Biochemist: The target is the bacterial hydrogenase maturation factor HypC: MCLGIPGQIVAITDAGRMMALADVSGVKRAVNVACVAEGPLEDLLGHWALIHVGFAMSLIDEAEAARTLEALRDLGEAQETLAQMAEGAAALEGRG

The starting binder is a nanobody: QGQLVESGGGLVQPGGSLRLSCADAGDTFSRNSIAWYRQAPGKERELVARISPGGRAYYADFVKGRFTISRDNAKSTLYLQMNSLKPEDTAMYYCARHEITSGGGRLRTYWGQGTRVTVSA

Modelled complex:
Amino acid sequence: MCLGIPGQIVAITDAGRMMALADVSGVKRAVNVACVAEGPLEDLLGHWALIHVGFAMSLIDEAEAARTLEALRDLGEAQETLAQMAEGAAALEGRG
Amino acid sequence: QGQLVESGGGLVQPGGSLRLSCADAGDTFSRNSIAWYRQAPGKERELVARISPGGRAYYADFVKGRFTISRDNAKSTLYLQMNSLKPEDTAMYYCARHEITSGGGRLRTYWGQGTRVTVSA
């Protein structure tokens, strides 16, 4: 399981500090883009990146982003199912 | 080198329309994001719109629904339909192809020479 989460870069917030805003499944998050920037930061707008701990670790294309998001969604559904089974068997760990 | 060729620029009155085209002679058009940028005299180059290989578009805030980006993968051609043009839209418009490096996940951009758009009475 990759720890990076796909996010689309939607704004450059502080060029001097190499900071941007990424849309991660509808939630805007601040990200540092130093690892993926090569030219003007505005060139990153609209592109997808794998985001880990506030950093854009790598750019990914649109198809790769879609596949990754689908895989993460499927994993989340599986984890919810396992949590529901654990609730029925033992405890309140799956609290909402 | 010069594989991207823009056309369709010109002089137009405020409120008018223009359609820009960008022909890409390279073999990688259909696999890459392609974008329009602009640069007005004395200003920094800025993104206007980008369209993914699958057709998903991203627009700069200043566009506000006035421009539409599209692509024809069979003809390896990018378009920008510009409506409700304003004097502030006066700039050189550049086509750009964005490629993500396989080893580093970084962006490499290839540029056209530009086409001039002038919006004035």
């Amino acid at each position: 399981m990759c720890l990076g989460i796909p996010g689309q870069i939607v704004a450059i917030t502080d060029a001097g500090r190499m900071m941007a805003l990424a849309d991660v499944s509808g939630v805007k998050r601040a990200v540092n883009v130093a690892c993926v920037a090569e030219g003007p930061l505005e060139d990153l707008l609209g592109h997808w990146a794998l985001i880990h701990v506030g950093f854009a670790m790598s750019l990914i294309d649109e198809a790769e982003a879609a596949r990754t998001l689908e895989a993460l969604r499927d994993l989340g559904e599986a984890q919810e199912t396992l949590a529901q089974m654990a609730e029925g068997a033992a405890a309140l760990e799956g609290r909402g | 080198q010069g594989q991207l060729v823009e056309s369709g620029g010109g002089l137009v009155q405020p409120g008018g329309s223009l359609r820009l085209s960008c022909a890409d002679a390279g073999d990688t058009f259909s696999r890459n994001s392609i974008a329009w940028y602009r640069q007005a005299p004395g200003k920094e180059r800025e993104l206007v719109a980008r369209i993914s290989p699958g057709g998903r578009a991203y627009y700069a805030d200043f566009v506000k629904g006035r421009f539409t980006i599209s692509r024809d993968n069979a003809k390896s051609t990018l378009y920008l339909q510009m409506n409700s043009l304003k004097p502030e839209d006066t700039a050189m418009y550049y086509c750009a192809r964005h490629e993500i490096t396989s080893g580093g996940g970084r962006l490499r951009t290839y540029w056209g020479q530009g086409t001039r758009v002038t919006v004035s009475a």

Where does it sit?

Structural biologist: On a surface mixing hydrophobic residues, including Leu45 and Leu59, with His47 and the acidic Glu38, Asp43 and Glu62. The binder engages it through CDR2, CDR3 and framework residues, numbered sequentially rather than by an antibody scheme. All structures and binding changes here are computed, not measured.

Biochemist: Is histidine in place of the binder's Ser52, with tryptophan in place of Leu107, favourable?

Structural biologist: No, predicted binding weakens. Ser52 hydrogen-bonds to target Glu62, and Leu107 rests against target Asp43, His47 and Leu59. Bulkier rings may not fit, but this design has no reliable pose to check.

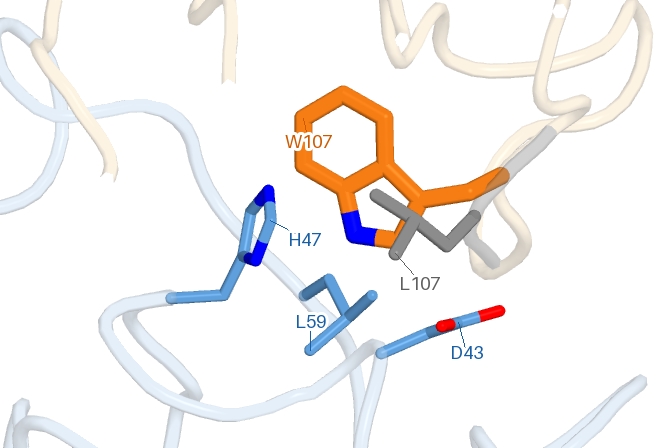
Tryptophan (orange) in place of Leu107 (gray), overlaid on the earlier pose, with target Asp43, His47 and Leu59 (blue). In every panel, a dashed line is a polar contact in that particular model; some don't hold up in repeat predictions, and the text doesn't count them.

Biochemist: Would asparagine in place of Arg106 and arginine in place of Leu107 hurt?

Structural biologist: Yes, they are predicted to hurt. They remove Arg106's salt bridge to target Glu38 and put charge where leucine packs. The new contacts are uncertain.

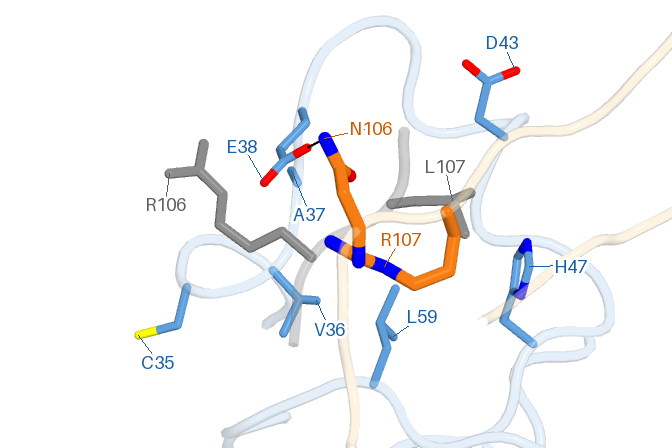
Asparagine at 106 and arginine at 107, with target Glu38, Asp43 and Leu59.

Biochemist: Should arginine in place of Gly105, with glycine in place of Arg106, be avoided?

Structural biologist: No, predicted binding improves, making this the baseline. Both new residues only graze HypC and the salt bridge disappears, but binder Gly104 gains a backbone hydrogen bond with target Leu59. The loop may settle differently.

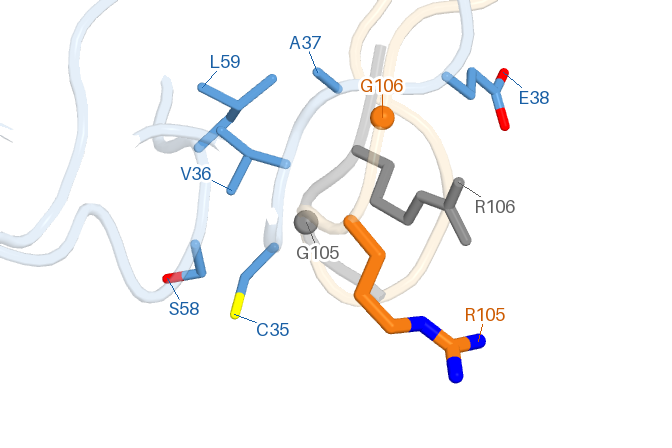
Arginine at 105 and glycine at 106, with target Cys35 to Glu38 and Leu59.

Biochemist: Explain what serine in place of His98 and leucine in place of Arg105 do.

Structural biologist: They leave predicted binding about unchanged, so the baseline stays. Serine gives up most of histidine's packing against target Asp43 and His47, while leucine, like arginine, only brushes HypC.

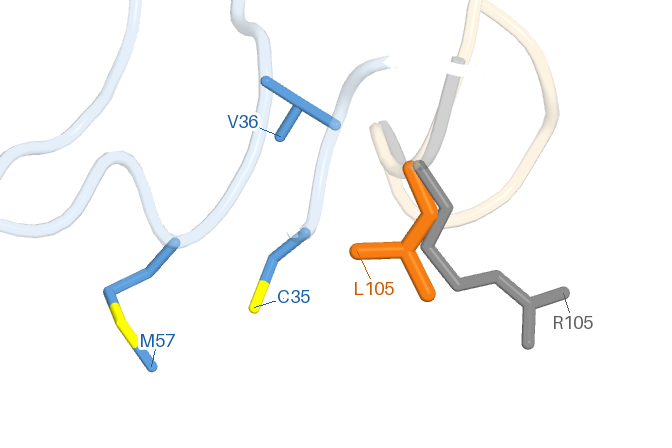
Leucine at 105, with target Cys35, Val36 and Met57.

Biochemist: Is methionine in place of Gly106, with isoleucine in place of Leu107, favourable?

Structural biologist: No, modelled binding is far worse, with no dependable pose. The loop may need glycine's flexibility, or isoleucine's branching may disturb packing around target His47.

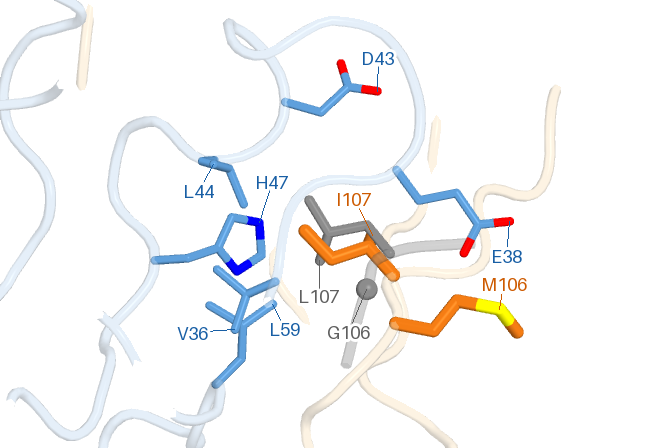
Methionine at 106 and isoleucine at 107, with target Val36, His47 and Leu59.

Biochemist: Would asparagine in place of His98 and tyrosine in place of Gly104 hurt?

Structural biologist: Yes, they are predicted to hurt badly. His98's packing and Gly104's backbone bond to target Leu59 are at stake, but the design cannot be placed confidently, so the cause is unclear.

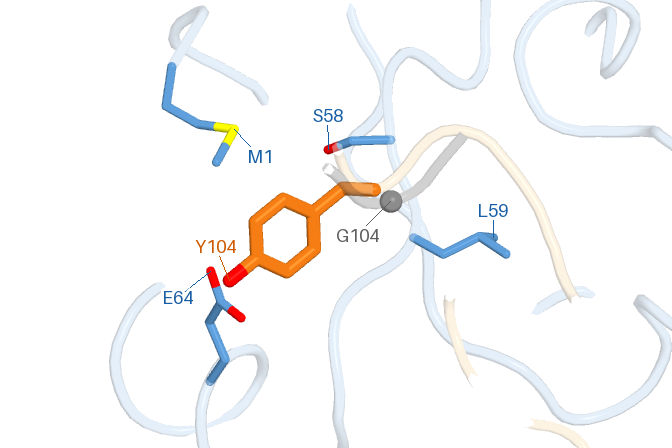
Tyrosine at 104, with target Ser58, Leu59 and Glu64.

Biochemist: Should glutamine in place of His98 and arginine in place of Gly104 be avoided?

Structural biologist: No, they boost predicted binding and join the baseline. Gln98 lies against target His47. Arg104 keeps the backbone bond to target Leu59, adds another hydrogen bond there and forms a salt bridge with target Glu64. That charge pairing plausibly helps, though neither swap is tested alone.

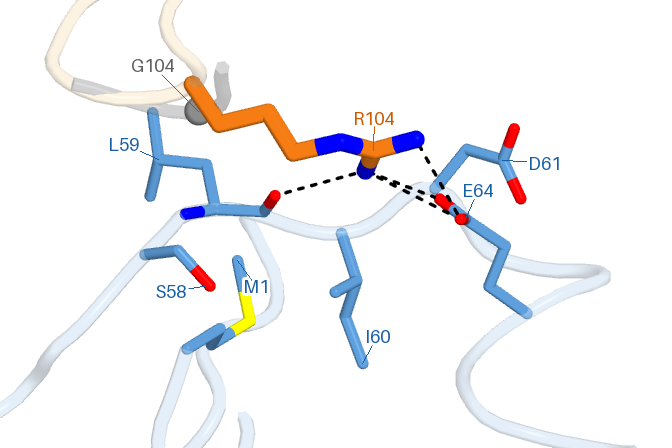
Arginine at 104, with target Ser58, Leu59 and Glu64.

Biochemist: What do phenylalanine in place of Tyr58, leucine in place of Ile100 and valine in place of Leu107 do?

Structural biologist: They enhance predicted binding and are carried forward. Their own contacts don't explain it: Phe58 loses tyrosine's hydrogen bond to target Val10, and the other two touch less of HypC. The gain may lie elsewhere, as binder Arg56 forms a salt bridge with target Glu62 and binder Thr101 hydrogen-bonds to target Glu38.

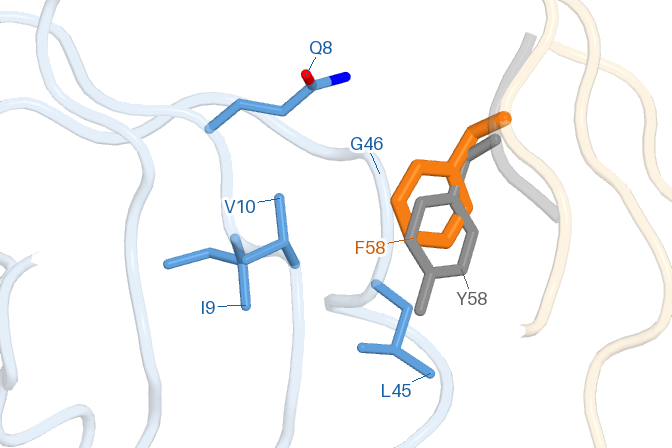
Phenylalanine at 58, with target Val10, Leu45 and Gly46.

Biochemist: Is lysine in place of Arg56, with tryptophan in place of Arg104, favourable?

Structural biologist: No, predicted binding falls sharply. Tryptophan keeps the backbone pairing with target Leu59, but the salt bridges to target Glu62 and Glu64 both vanish. Lysine, though positive, may lack arginine's reach.

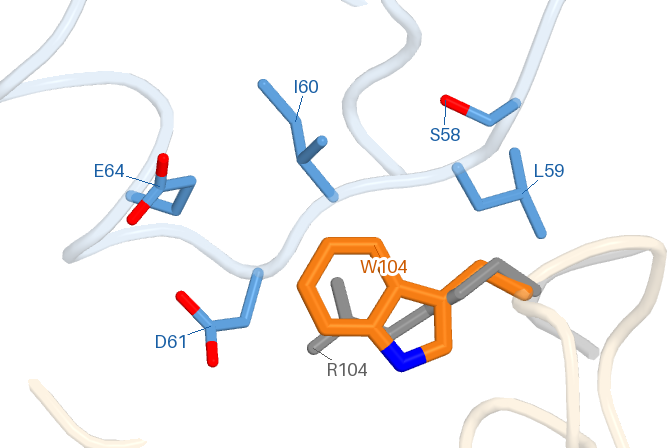
Tryptophan at 104, with target Leu59, Ile60 and Glu64.

Biochemist: Would asparagine in place of Gln98, glycine in place of Arg104 and proline in place of Arg105 hurt?

Structural biologist: Yes, a large loss is predicted, with no trustworthy pose. In this baseline, Arg105 makes backbone hydrogen bonds with target Ala37 and Glu38. Proline, lacking an amide hydrogen, could disrupt them, and glycine cannot replace Arg104's salt bridge.

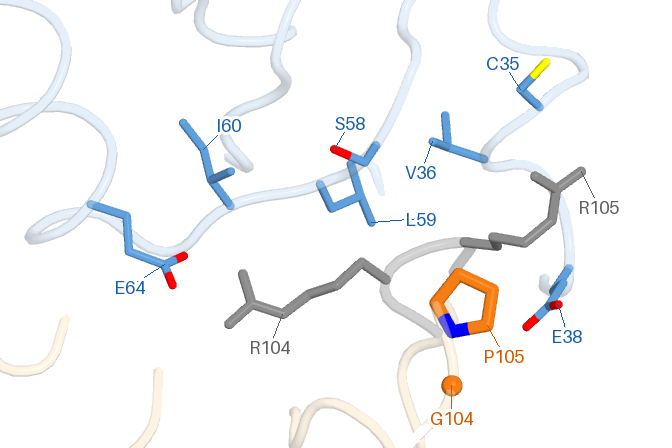
Glycine at 104 and proline at 105, overlaid on the earlier pose, with target Glu38, Leu59 and Glu64.

Biochemist: Should tyrosine in place of Arg104 and isoleucine in place of Arg105 be avoided?

Structural biologist: Yes, computed binding drops steeply. Tyrosine finds no stable contact and isoleucine merely skims target Cys35 to Glu38, so both arginines' bonds are gone.

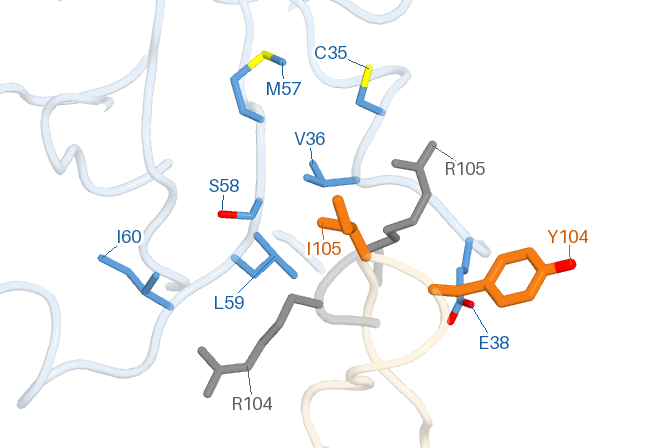
Tyrosine at 104 and isoleucine at 105, with target Cys35, Glu38 and Leu59.

Biochemist: Explain what tyrosine in place of Gly54, tyrosine in place of Arg104 and asparagine in place of Arg105 do.

Structural biologist: They impair predicted binding. The salt bridge to target Glu64 goes, but Tyr104 and Asn105 keep the backbone pairing, and Tyr54 leans on target Glu62 and Ala63. That may be why the loss is smaller than in the previous design.

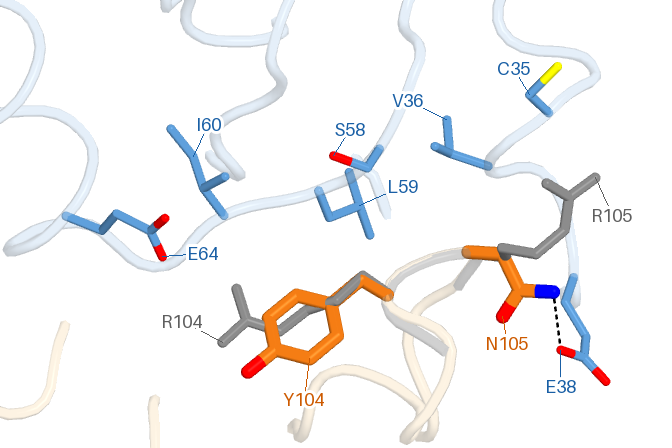
Tyrosine at 104 and asparagine at 105, with target Glu38, Leu59 and Glu64.

Biochemist: Is methionine in place of both Leu100 and Thr101 favourable?

Structural biologist: No, the prediction is unfavourable. Met100 retains leucine's packing and reaches target Asp61, but Met101 only rests against target Glu38. Losing threonine's hydrogen bond to that carboxylate may be the cost.

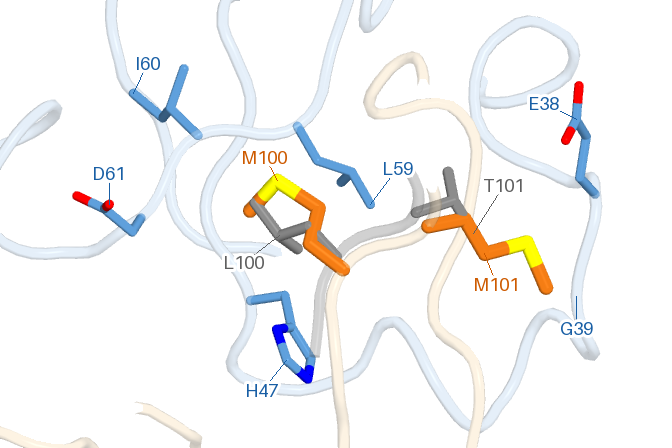
Methionines at 100 and 101, with target Glu38, Leu59 and Asp61.

Biochemist: Would isoleucine in place of Phe58, serine in place of Leu100 and leucine in place of Gly106 hurt?

Structural biologist: Yes, expected binding is much weaker, and no clear pose emerges. Shrinking two hydrophobic side chains could loosen packing at target Leu45 and Leu59, while replacing glycine could restrict the loop.

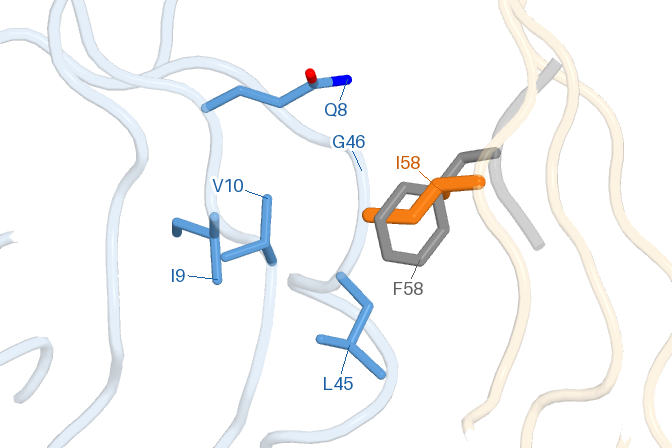
Isoleucine at 58, with target Val10, Leu45 and Gly46.

Biochemist: Should threonine in place of Arg50 and serine in place of Leu100 be avoided?

Structural biologist: Yes, predicted binding drops heavily. Threonine touches target Leu45 but loses arginine's hydrogen bond to its backbone. Serine bonds to target His47 but gives up target Ile60, and binder Arg56 loses its salt bridge. The new contacts apparently cannot compensate.

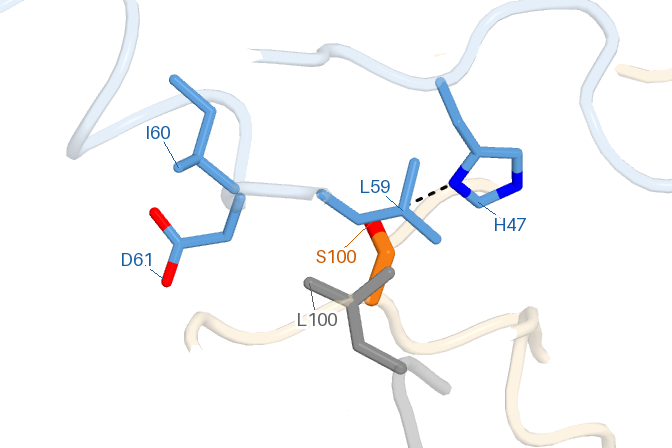
Serine at 100, with target His47, Leu59 and Ile60.

Biochemist: What do lysine in place of Gln98 and isoleucine in place of Arg105 do?

Structural biologist: They greatly impair modelled binding. Lysine gains a salt bridge to target Asp43, but binder Tyr37 loses its hydrogen bond there. Isoleucine sits against target Val36 without Arg105's backbone bonds, again suggesting that they matter.

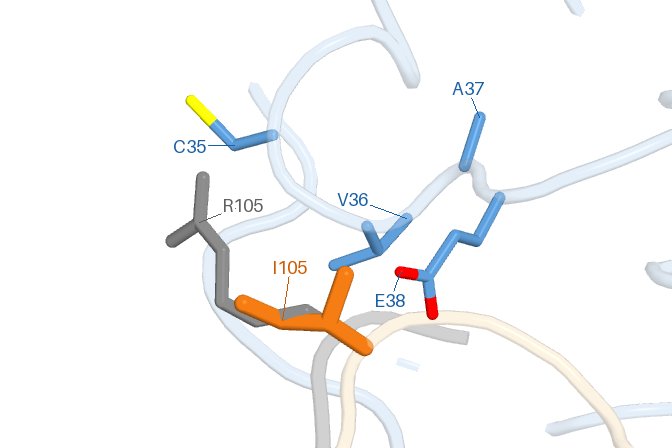
Isoleucine at 105, with target Cys35 to Glu38.

Biochemist: Is threonine in place of Phe58, with histidine in place of Val107, favourable?

Structural biologist: No, it is predicted to be strongly unfavourable. Phe58 covers target Val10, Leu45 and Gly46, and Val107 meets target Asp43 and His47. Polar replacements may pack poorly, though their placement is unresolved.

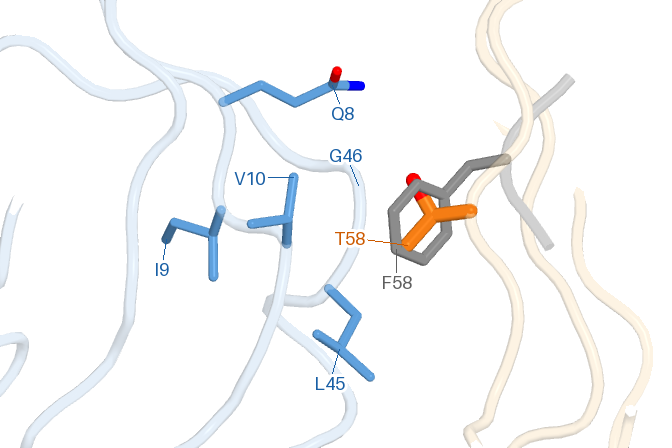
Threonine at 58, with target Val10, Leu45 and Gly46.

Biochemist: Would phenylalanine in place of Arg50, leucine in place of Arg104 and isoleucine in place of Val107 hurt?

Structural biologist: Yes, predicted binding is far weaker, with no convincing pose. A likely reason is that hydrocarbon side chains cannot reproduce the arginines' bonds to target Leu45 and Glu64.

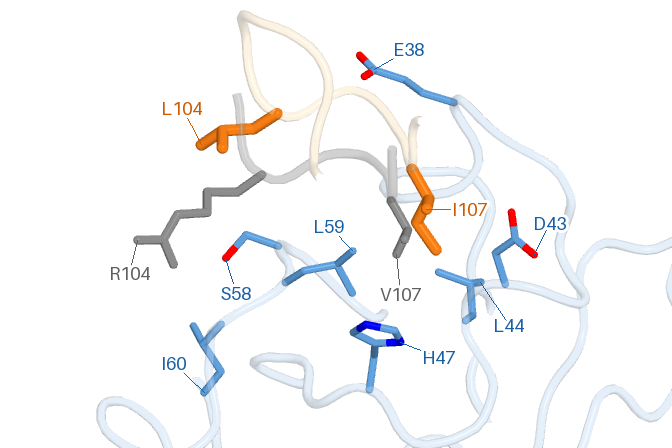
Leucine at 104 and isoleucine at 107, overlaid on the earlier pose, with target Asp43, His47 and Leu59.

Biochemist: Which design comes out best?

Structural biologist: The baseline carrying Phe58, Gln98, Leu100, Arg104, Arg105, Gly106 and Val107. It is predicted to bind far better than the start, with moderate confidence in its interface.

Its sequence is: QGQLVESGGGLVQPGGSLRLSCADAGDTFSRNSIAWYRQAPGKERELVARISPGGRAFYADFVKGRFTISRDNAKSTLYLQMNSLKPEDTAMYYCARQELTSGRRGVRTYWGQGTRVTVSA

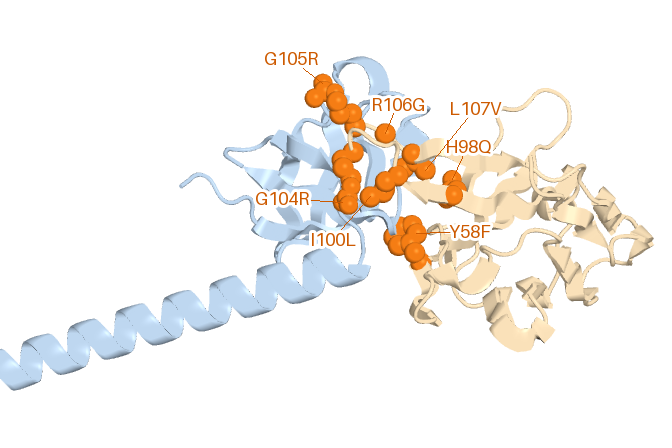
The final complex, with the target pale blue, the binder pale orange and changed side chains as orange spheres.

Biochemist: So what does HypC want from a binder?

Structural biologist: The predictions favour partners for its acidic residues: binder Arg104 for target Glu64, Arg56 and Ser52 for target Glu62, Thr101 for target Glu38, and Tyr37 and Thr109 for target Asp43. They also favour hydrogen bonds to HypC's backbone from binder Arg50, Arg104 and Arg105, with a flexible glycine at 106.

For packing, they favour an aromatic ring at binder position 58, leucine at 100 and a compact hydrophobic residue at 107. They disfavour replacing the final interface's arginines, putting small polar residues at 58 or 100, or adding bulk at 106 or 107. Because the swaps always come in combination, each single-position preference remains an inference.